# Editing a minibinder against a helix-turn-helix protein

The target is a helix-turn-helix protein from Bacillota, or possibly one domain of it. Its binding site is mostly helical, with aromatic and aliphatic side chains among charged ones.

Target sequence: MKKDTYNVEGIEIEVEHIDRNDGNRERRLVAYQFKAIREQSGMNRKEFSEWLGIPYRTMQEWELGRRQMPDYVLRLIAYKVKMEKERGNL

Starting binder, 85 residues long: SYGAEGIRLLFEALEEVEKPENLIILAGMILNAVKHYPIDKEFIKKAAKKIKKVIKEAKKGGDVKELIKKLKKLKKKLEKEIEKS

Predicted complex (target, then binder):
Amino acid sequence: MKKDTYNVEGIEIEVEHIDRNDGNRERRLVAYQFKAIREQSGMNRKEFSEWLGIPYRTMQEWELGRRQMPDYVLRLIAYKVKMEKERGNL
Amino acid sequence: SYGAEGIRLLFEALEEVEKPENLIILAGMILNAVKHYPIDKEFIKKAAKKIKKVIKEAKKGGDVKELIKKLKKLKKKLEKEIEKS
């Protein structure tokens, strides 16, 4: 399985490659990046939603690519995970 | 502390947010950040004002009662943080 590397607000992630001709590439890419960031936090979806204060259903819809996550939300979440890992809280 | 870059990201997000459901998420993230890090009172005031504006605009629209209820609750919590700081 091919993987691409991204840097989101200082956190480096690897995500499954998405065909450049995929009509849903942008939504799926953000969803894959979000999942990778959550996995780096060491938390499952329920724990992550509680930690962030975001409703579980919203978390699920973003990660499954059913709902477009705004880019600024992804950046804020990535930054929080990076900082908390650096502080030893994760 | 929540670093300068984190504050900049929150500021940019507050300026970009338009939809009530996204503002609910952002407000929750700000309240969570305030619990753990010092956040400038002027930024918190700006967030509360943005919520008031979005509520006013949402009342002109359709069926958004639950979103307005959540936004009012978050605005009240932000206002409390201003008083503590």

All structures and binding outcomes here are computed predictions, not laboratory measurements.

At the start, the binder's first helix lies against target Tyr72, Leu76 and Tyr79, while its second meets target Trp51, Ile54, Trp62, Pro70 and Leu76. Each step edits the best binder so far, called the reference.

## Step 1

Q: Which way does Gly3 to Val move predicted binding?

A: Downward. In the binder's first helix, Gly3 only grazes target Tyr79, and with valine no reliable pose emerges. Its branched side chain may fit poorly here, though so slight a contact explains little.

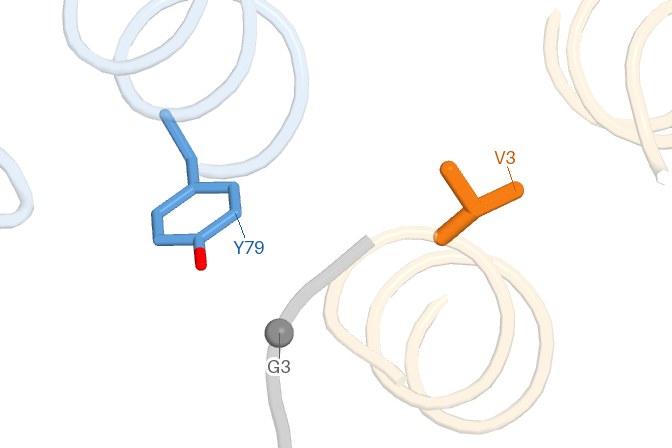
Gly3 to Val, overlaid on the earlier pose, with the old residue gray, the new orange and target Tyr79 blue. These views use one predicted model apiece and draw its polar contacts as dashes; the text follows the consensus of the predictions, so the two can differ.

## Step 2

Q: Is the variant with Leu9 to Val and Leu10 to Val the better binder?

A: No, it is predicted to be worse. Both first-helix leucines rest on target Leu76, and binder Leu9 also meets target Glu9 and Tyr79. The variant cannot be placed with confidence, perhaps because valine is shorter and less suited to helices.

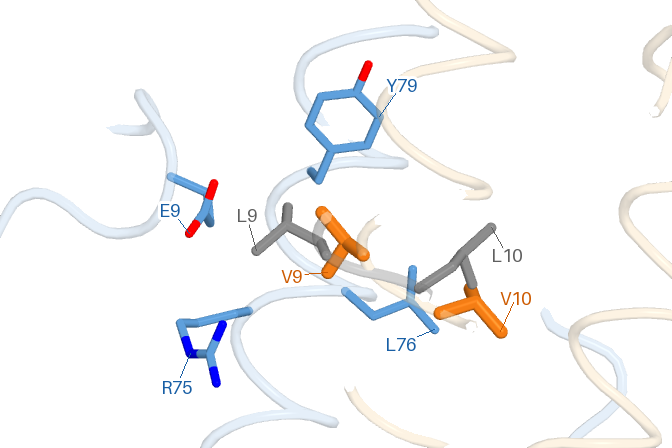
Leu9 to Val and Leu10 to Val, with target Glu9, Arg75, Leu76 and Tyr79.

## Step 3

Q: Is Leu10 to Ala with Asn22 to Asp bad news for binding?

A: Yes, predicted binding suffers. Binder Leu10 contacts target Leu76, and Asn22, in the binder's second helix, contacts target Pro70. The variant has no dependable pose. Lost hydrophobic surface or a new charge beside the proline could be responsible.

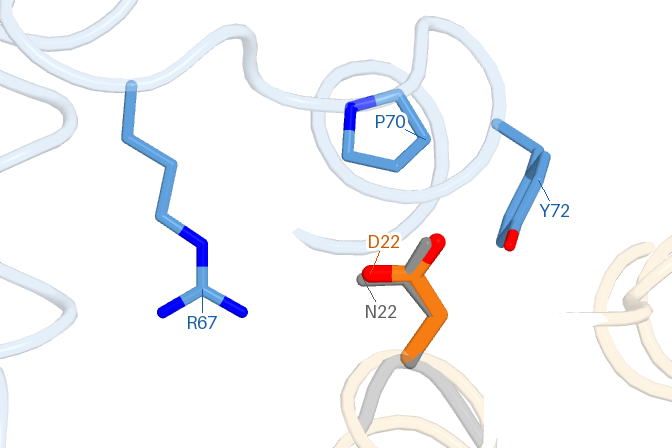
Asn22 to Asp, overlaid on the earlier pose, with target Arg67, Pro70 and Tyr72.

## Step 4

Q: Is Ala13 to Met a favourable change?

A: No, it is predicted to be unfavourable. This small first-helix alanine sits against target Tyr72, and methionine leaves the binder's placement uncertain. There may be too little room for a long side chain.

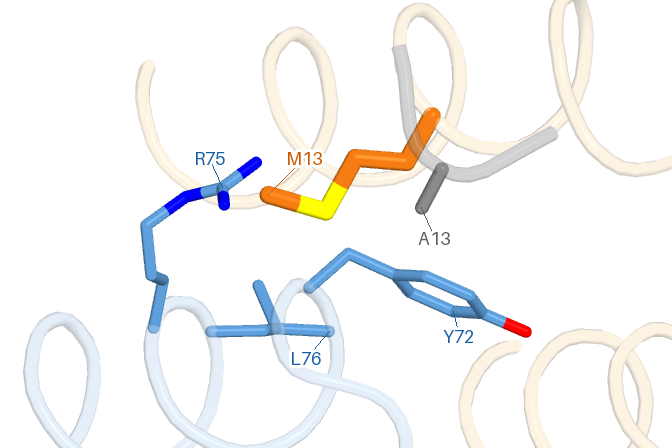
Ala13 to Met, with target Tyr72, Arg75 and Leu76.

## Step 5

Q: Do Gly6 to Ala and Ile25 to Val leave the target bound more firmly than the reference does?

A: No, less firmly, by prediction. Binder Gly6 brushes target Tyr79 from the first helix, while Ile25 presses on target Ile54 and Trp62 from the second. No convincing pose results, and the two edits' effects cannot be separated.

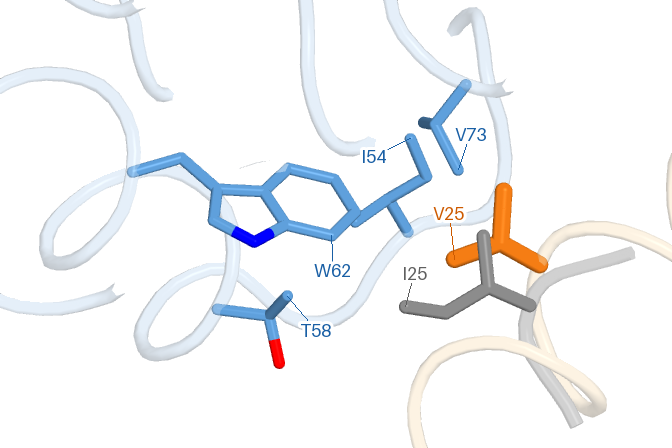
Ile25 to Val, with target Ile54, Thr58, Trp62 and Val73.

## Step 6

Q: In what direction, if any, do Tyr2 to Phe and Ile25 to Val move predicted binding?

A: Sharply upward, and this becomes the reference. In the first helix, binder Phe2 sheds a hydroxyl but stays on target Tyr79. The smaller Val25 keeps target Trp62 and trades Ile54 for Leu76.

The pose shifts, bringing binder Ala13 onto target Leu76 and binder Glu21 onto target Thr58 and Trp62. Binder Leu9 and Leu10 ease off target Leu76, and binder Tyr37 loses its hydrogen bond to target Glu84. Neither edit is tested alone, so the credit belongs to the pair.

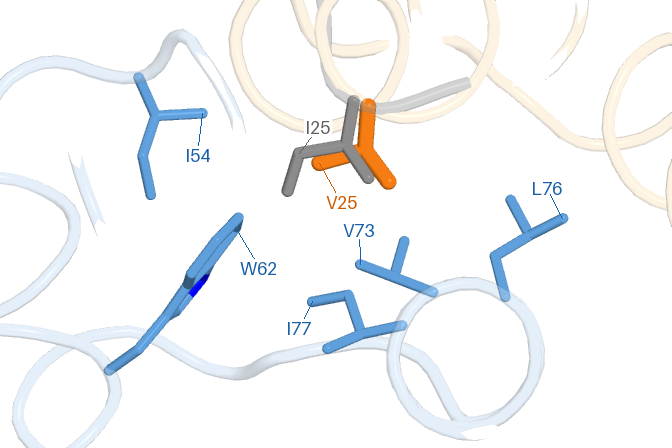
Ile25 to Val, with the old binder overlaid on the new pose beside target Ile54, Trp62, Val73, Leu76 and Ile77.

## Step 7

Q: Does Phe2 to Trp make a better binder?

A: No, it is predicted to make a worse one. Tryptophan keeps target Tyr79, adds a backbone hydrogen bond to it, and reaches target Leu76 and Lys80. However, binder Leu9 leaves target Arg75, and binder Glu21 leaves target Thr58 and Trp62. The larger ring may gain locally at a cost elsewhere.

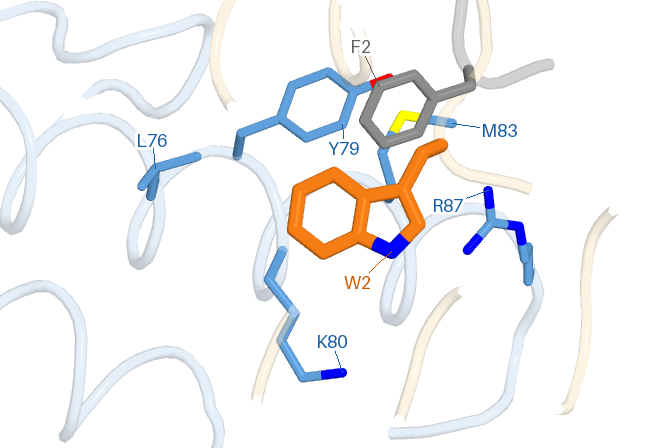
Phe2 to Trp, with target Leu76, Tyr79, Lys80, Met83 and Arg87.

## Step 8

Q: Is Leu10 to Ile bad news for binding?

A: No, good news: predicted binding rises, and the edit is kept. Either side chain only skims target Leu76, so the benefit probably comes from the accompanying shift in pose. Binder Ser1 and Gly6 gain backbone hydrogen bonds to target Arg87 and Tyr79, respectively, and binder Leu9 regains target Leu76. Losses include binder Glu12's salt bridge with target Arg75.

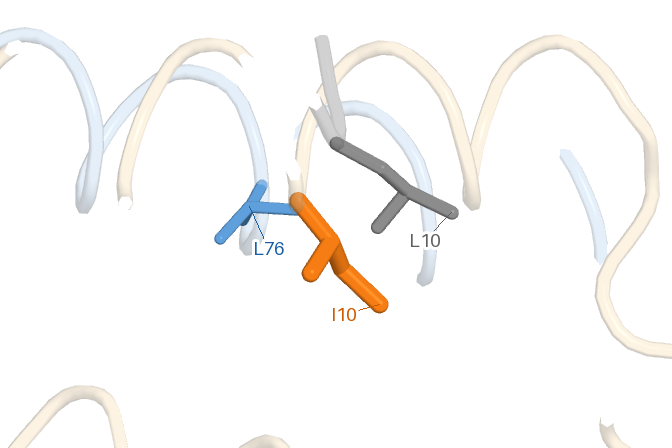
Leu10 to Ile, with target Leu76.

## Step 9

Q: Does Val17 to Leu favour binding?

A: No, the prediction is strongly unfavourable. Val17 leans on target Tyr72 from a binder loop, and leucine yields no trustworthy pose. Both are hydrophobic, which suggests that size and shape matter here.

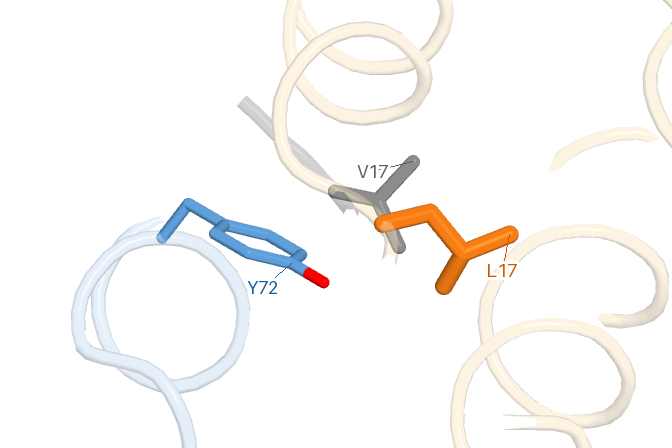
Val17 to Leu, with target Tyr72.

## Step 10

Q: Does Gly6 to Tyr leave the target held more firmly?

A: Yes, more firmly as modelled, giving a new reference. Glycine offers a backbone hydrogen bond to target Tyr79, whereas tyrosine lies against both Tyr79 and Lys80, plausibly filling empty space with its ring. Binder Phe2 also gains target Lys80, Glu84 and Arg87, and binder Glu5 is no longer near the like-charged target Glu9. Binder Ser1 and Phe2 lose backbone hydrogen bonds to the target.

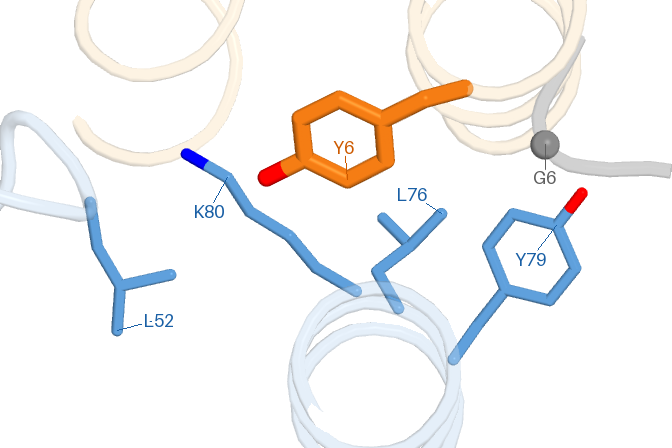
Gly6 to Tyr, with target Leu52, Leu76, Tyr79 and Lys80.

## Step 11

Q: Which way, if any, does Tyr6 to Gln move predicted binding?

A: Downward. Glutamine still reaches target Lys80 but gives up Tyr79. This supports the idea that contact between the two aromatic side chains is valuable.

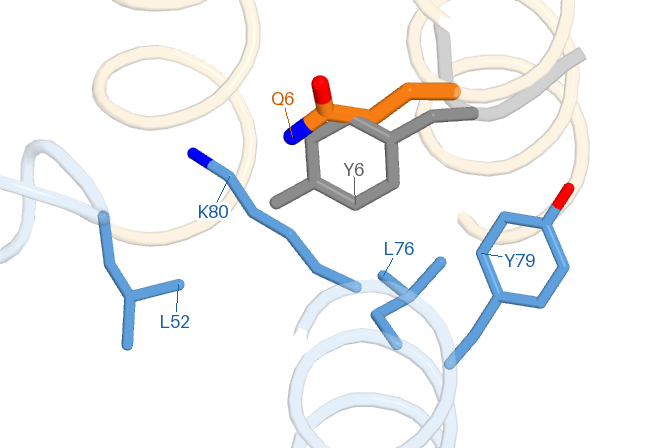
Tyr6 to Gln, with target Leu52, Leu76, Tyr79 and Lys80.

## Step 12

Q: Is the variant with Tyr6 to Pro and Glu21 to Leu the better binder?

A: No, it is predicted to be far worse. Binder Tyr6 covers target Tyr79 and Lys80, while Glu21, in the binder's second helix, scarcely reaches target Arg67. The variant's pose is unresolved. Proline removes the aromatic ring and tends to break helices, making it the likelier, though unproven, cause.

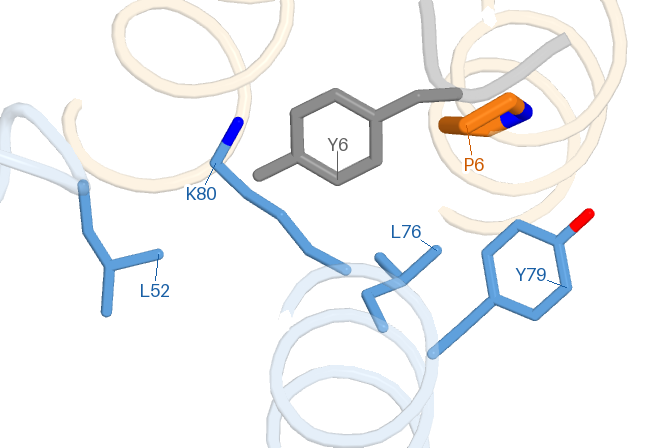
Tyr6 to Pro, with target Leu52, Leu76, Tyr79 and Lys80.

## Step 13

Q: Is Leu26 to Gly bad news for binding?

A: Yes, computed binding suffers. This second-helix leucine rests against target Tyr72. In the variant, binder Gly26 and Asn22 form backbone hydrogen bonds to that tyrosine, but binder Glu16 loses it and binder Val25 loses target Ile54. The new bonds apparently cannot make up for lost packing and a more flexible helix.

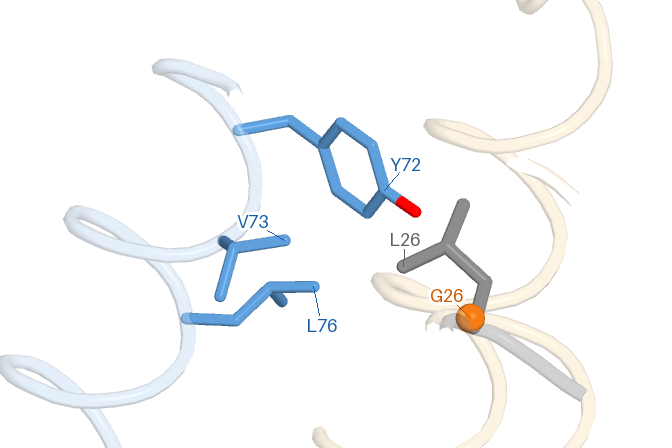
Leu26 to Gly, with target Tyr72, Val73 and Leu76.

## Step 14

Q: Is Glu5 to Asp a favourable change?

A: It is predicted to be about neutral, so the reference stands. Both acids only graze target Tyr79 from the first helix, so shortening the side chain probably costs little.

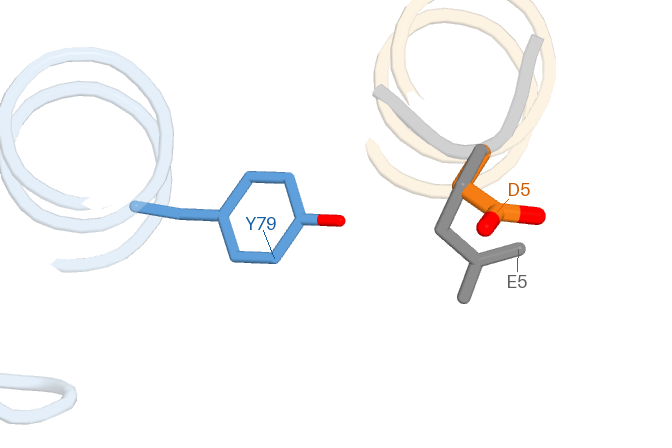
Glu5 to Asp, with target Tyr79.

## Step 15

Q: Do Phe2 to Met and Asn32 to Trp leave the target bound more firmly?

A: No, far less firmly, by prediction. Binder Met2 keeps target Met83 and Arg87 but loses Tyr79, Lys80 and Glu84. In the second helix, binder Trp32 preserves asparagine's hydrogen bond to the backbone of target Trp51, adds one to that of Glu50, and gains packing against target Trp51 and Lys80. Either the lost phenyl ring or the added bulk could explain the drop.

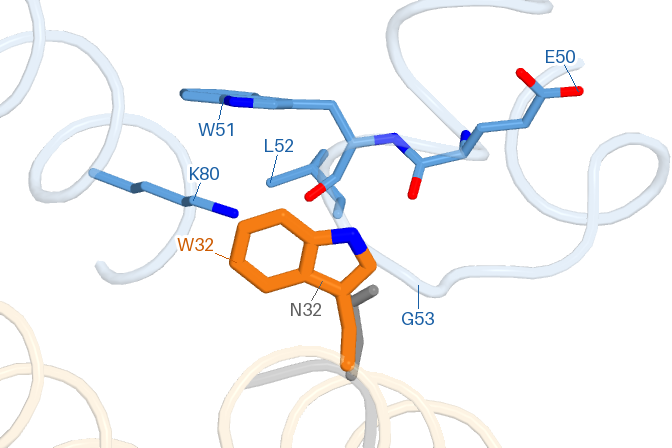
Asn32 to Trp, with target Glu50, Trp51, Leu52, Gly53 and Lys80.

## Step 16

Q: In what direction does Glu16 to Asn move predicted binding?

A: It stays about level, and the edit is not kept. Both side chains meet target Tyr72 from the first helix, suggesting that this contact needs no negative charge.

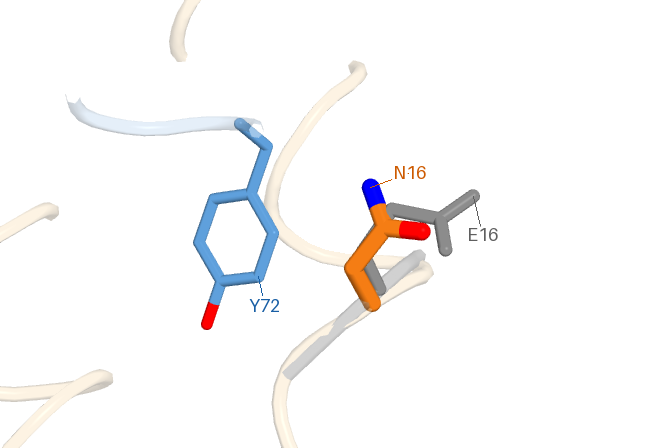
Glu16 to Asn, with target Tyr72.

## Step 17

Q: Do Phe2 to Arg and Glu5 to Met make a better binder?

A: No, it is predicted to be comparable, and the reference stays. Of phenylalanine's partners, binder Arg2 keeps only target Met83, but it forms a salt bridge with target Glu86. Binder Met5 settles on target Tyr79, and binder Tyr6 gains target Met83. Together these may offset the missing ring.

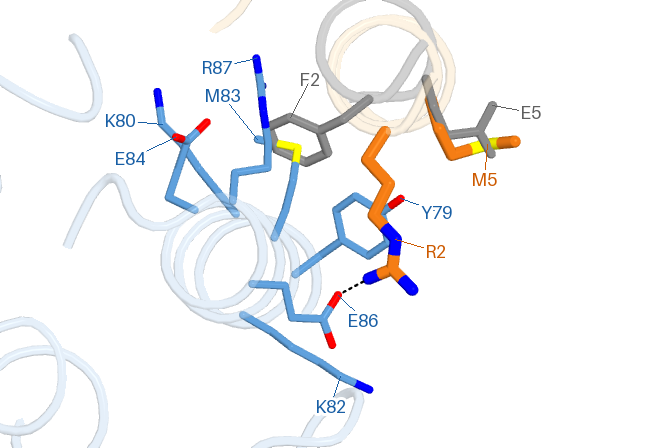
Phe2 to Arg and Glu5 to Met, with target residues including Tyr79, Met83 and Glu86.

## What this target wants from a binder

The best design comes from step 10 and carries Tyr2 to Phe, Gly6 to Tyr, Leu10 to Ile and Ile25 to Val. It is predicted to bind far better than the start, with a confidently modelled interface.

Final sequence: SFGAEYIRLIFEALEEVEKPENLIVLAGMILNAVKHYPIDKEFIKKAAKKIKKVIKEAKKGGDVKELIKKLKKLKKKLEKEIEKS

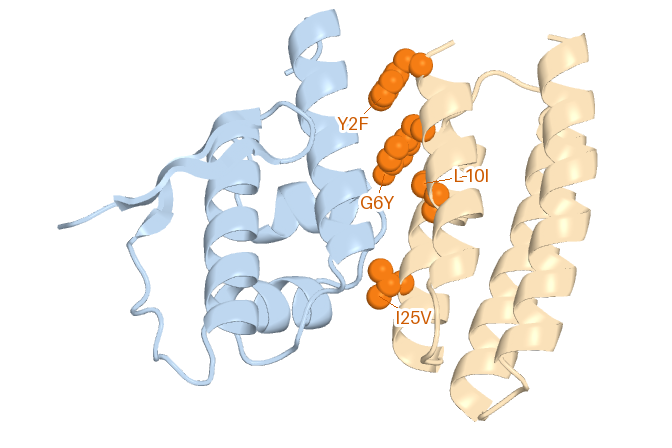
The final complex, with the target pale blue, the binder pale orange and side chains that differ from the start as orange spheres.

The predictions favour aromatic side chains against target Tyr79 and Lys80, supplied by binder Phe2 and Tyr6, although arginine at position 2 is tolerated alongside methionine at 5. Aliphatic residues cover much of the rest: binder Leu9 on target Tyr79, binder Ile10 and Met29 on target Leu76, and binder Val25 on target Ile54 and Trp62.

Around target Tyr72, the predictions favour a close fit from binder Ala13, Val17 and Leu26, with either glutamate or asparagine at 16. Binder Asn22 meets target Pro70, and binder Asn32 bonds to the backbone of target Trp51, though neither is edited alone.

The predictions argue against extra bulk at binder positions 3, 13 and 17, tryptophan at 2, glutamine at 6 and glycine at 26. Paired edits also cast doubt on smaller side chains at 9 and 10, proline at 6 and tryptophan at 32. Added contacts alone do not ensure better predicted binding, so each side chain is best judged by its effect on the whole interface.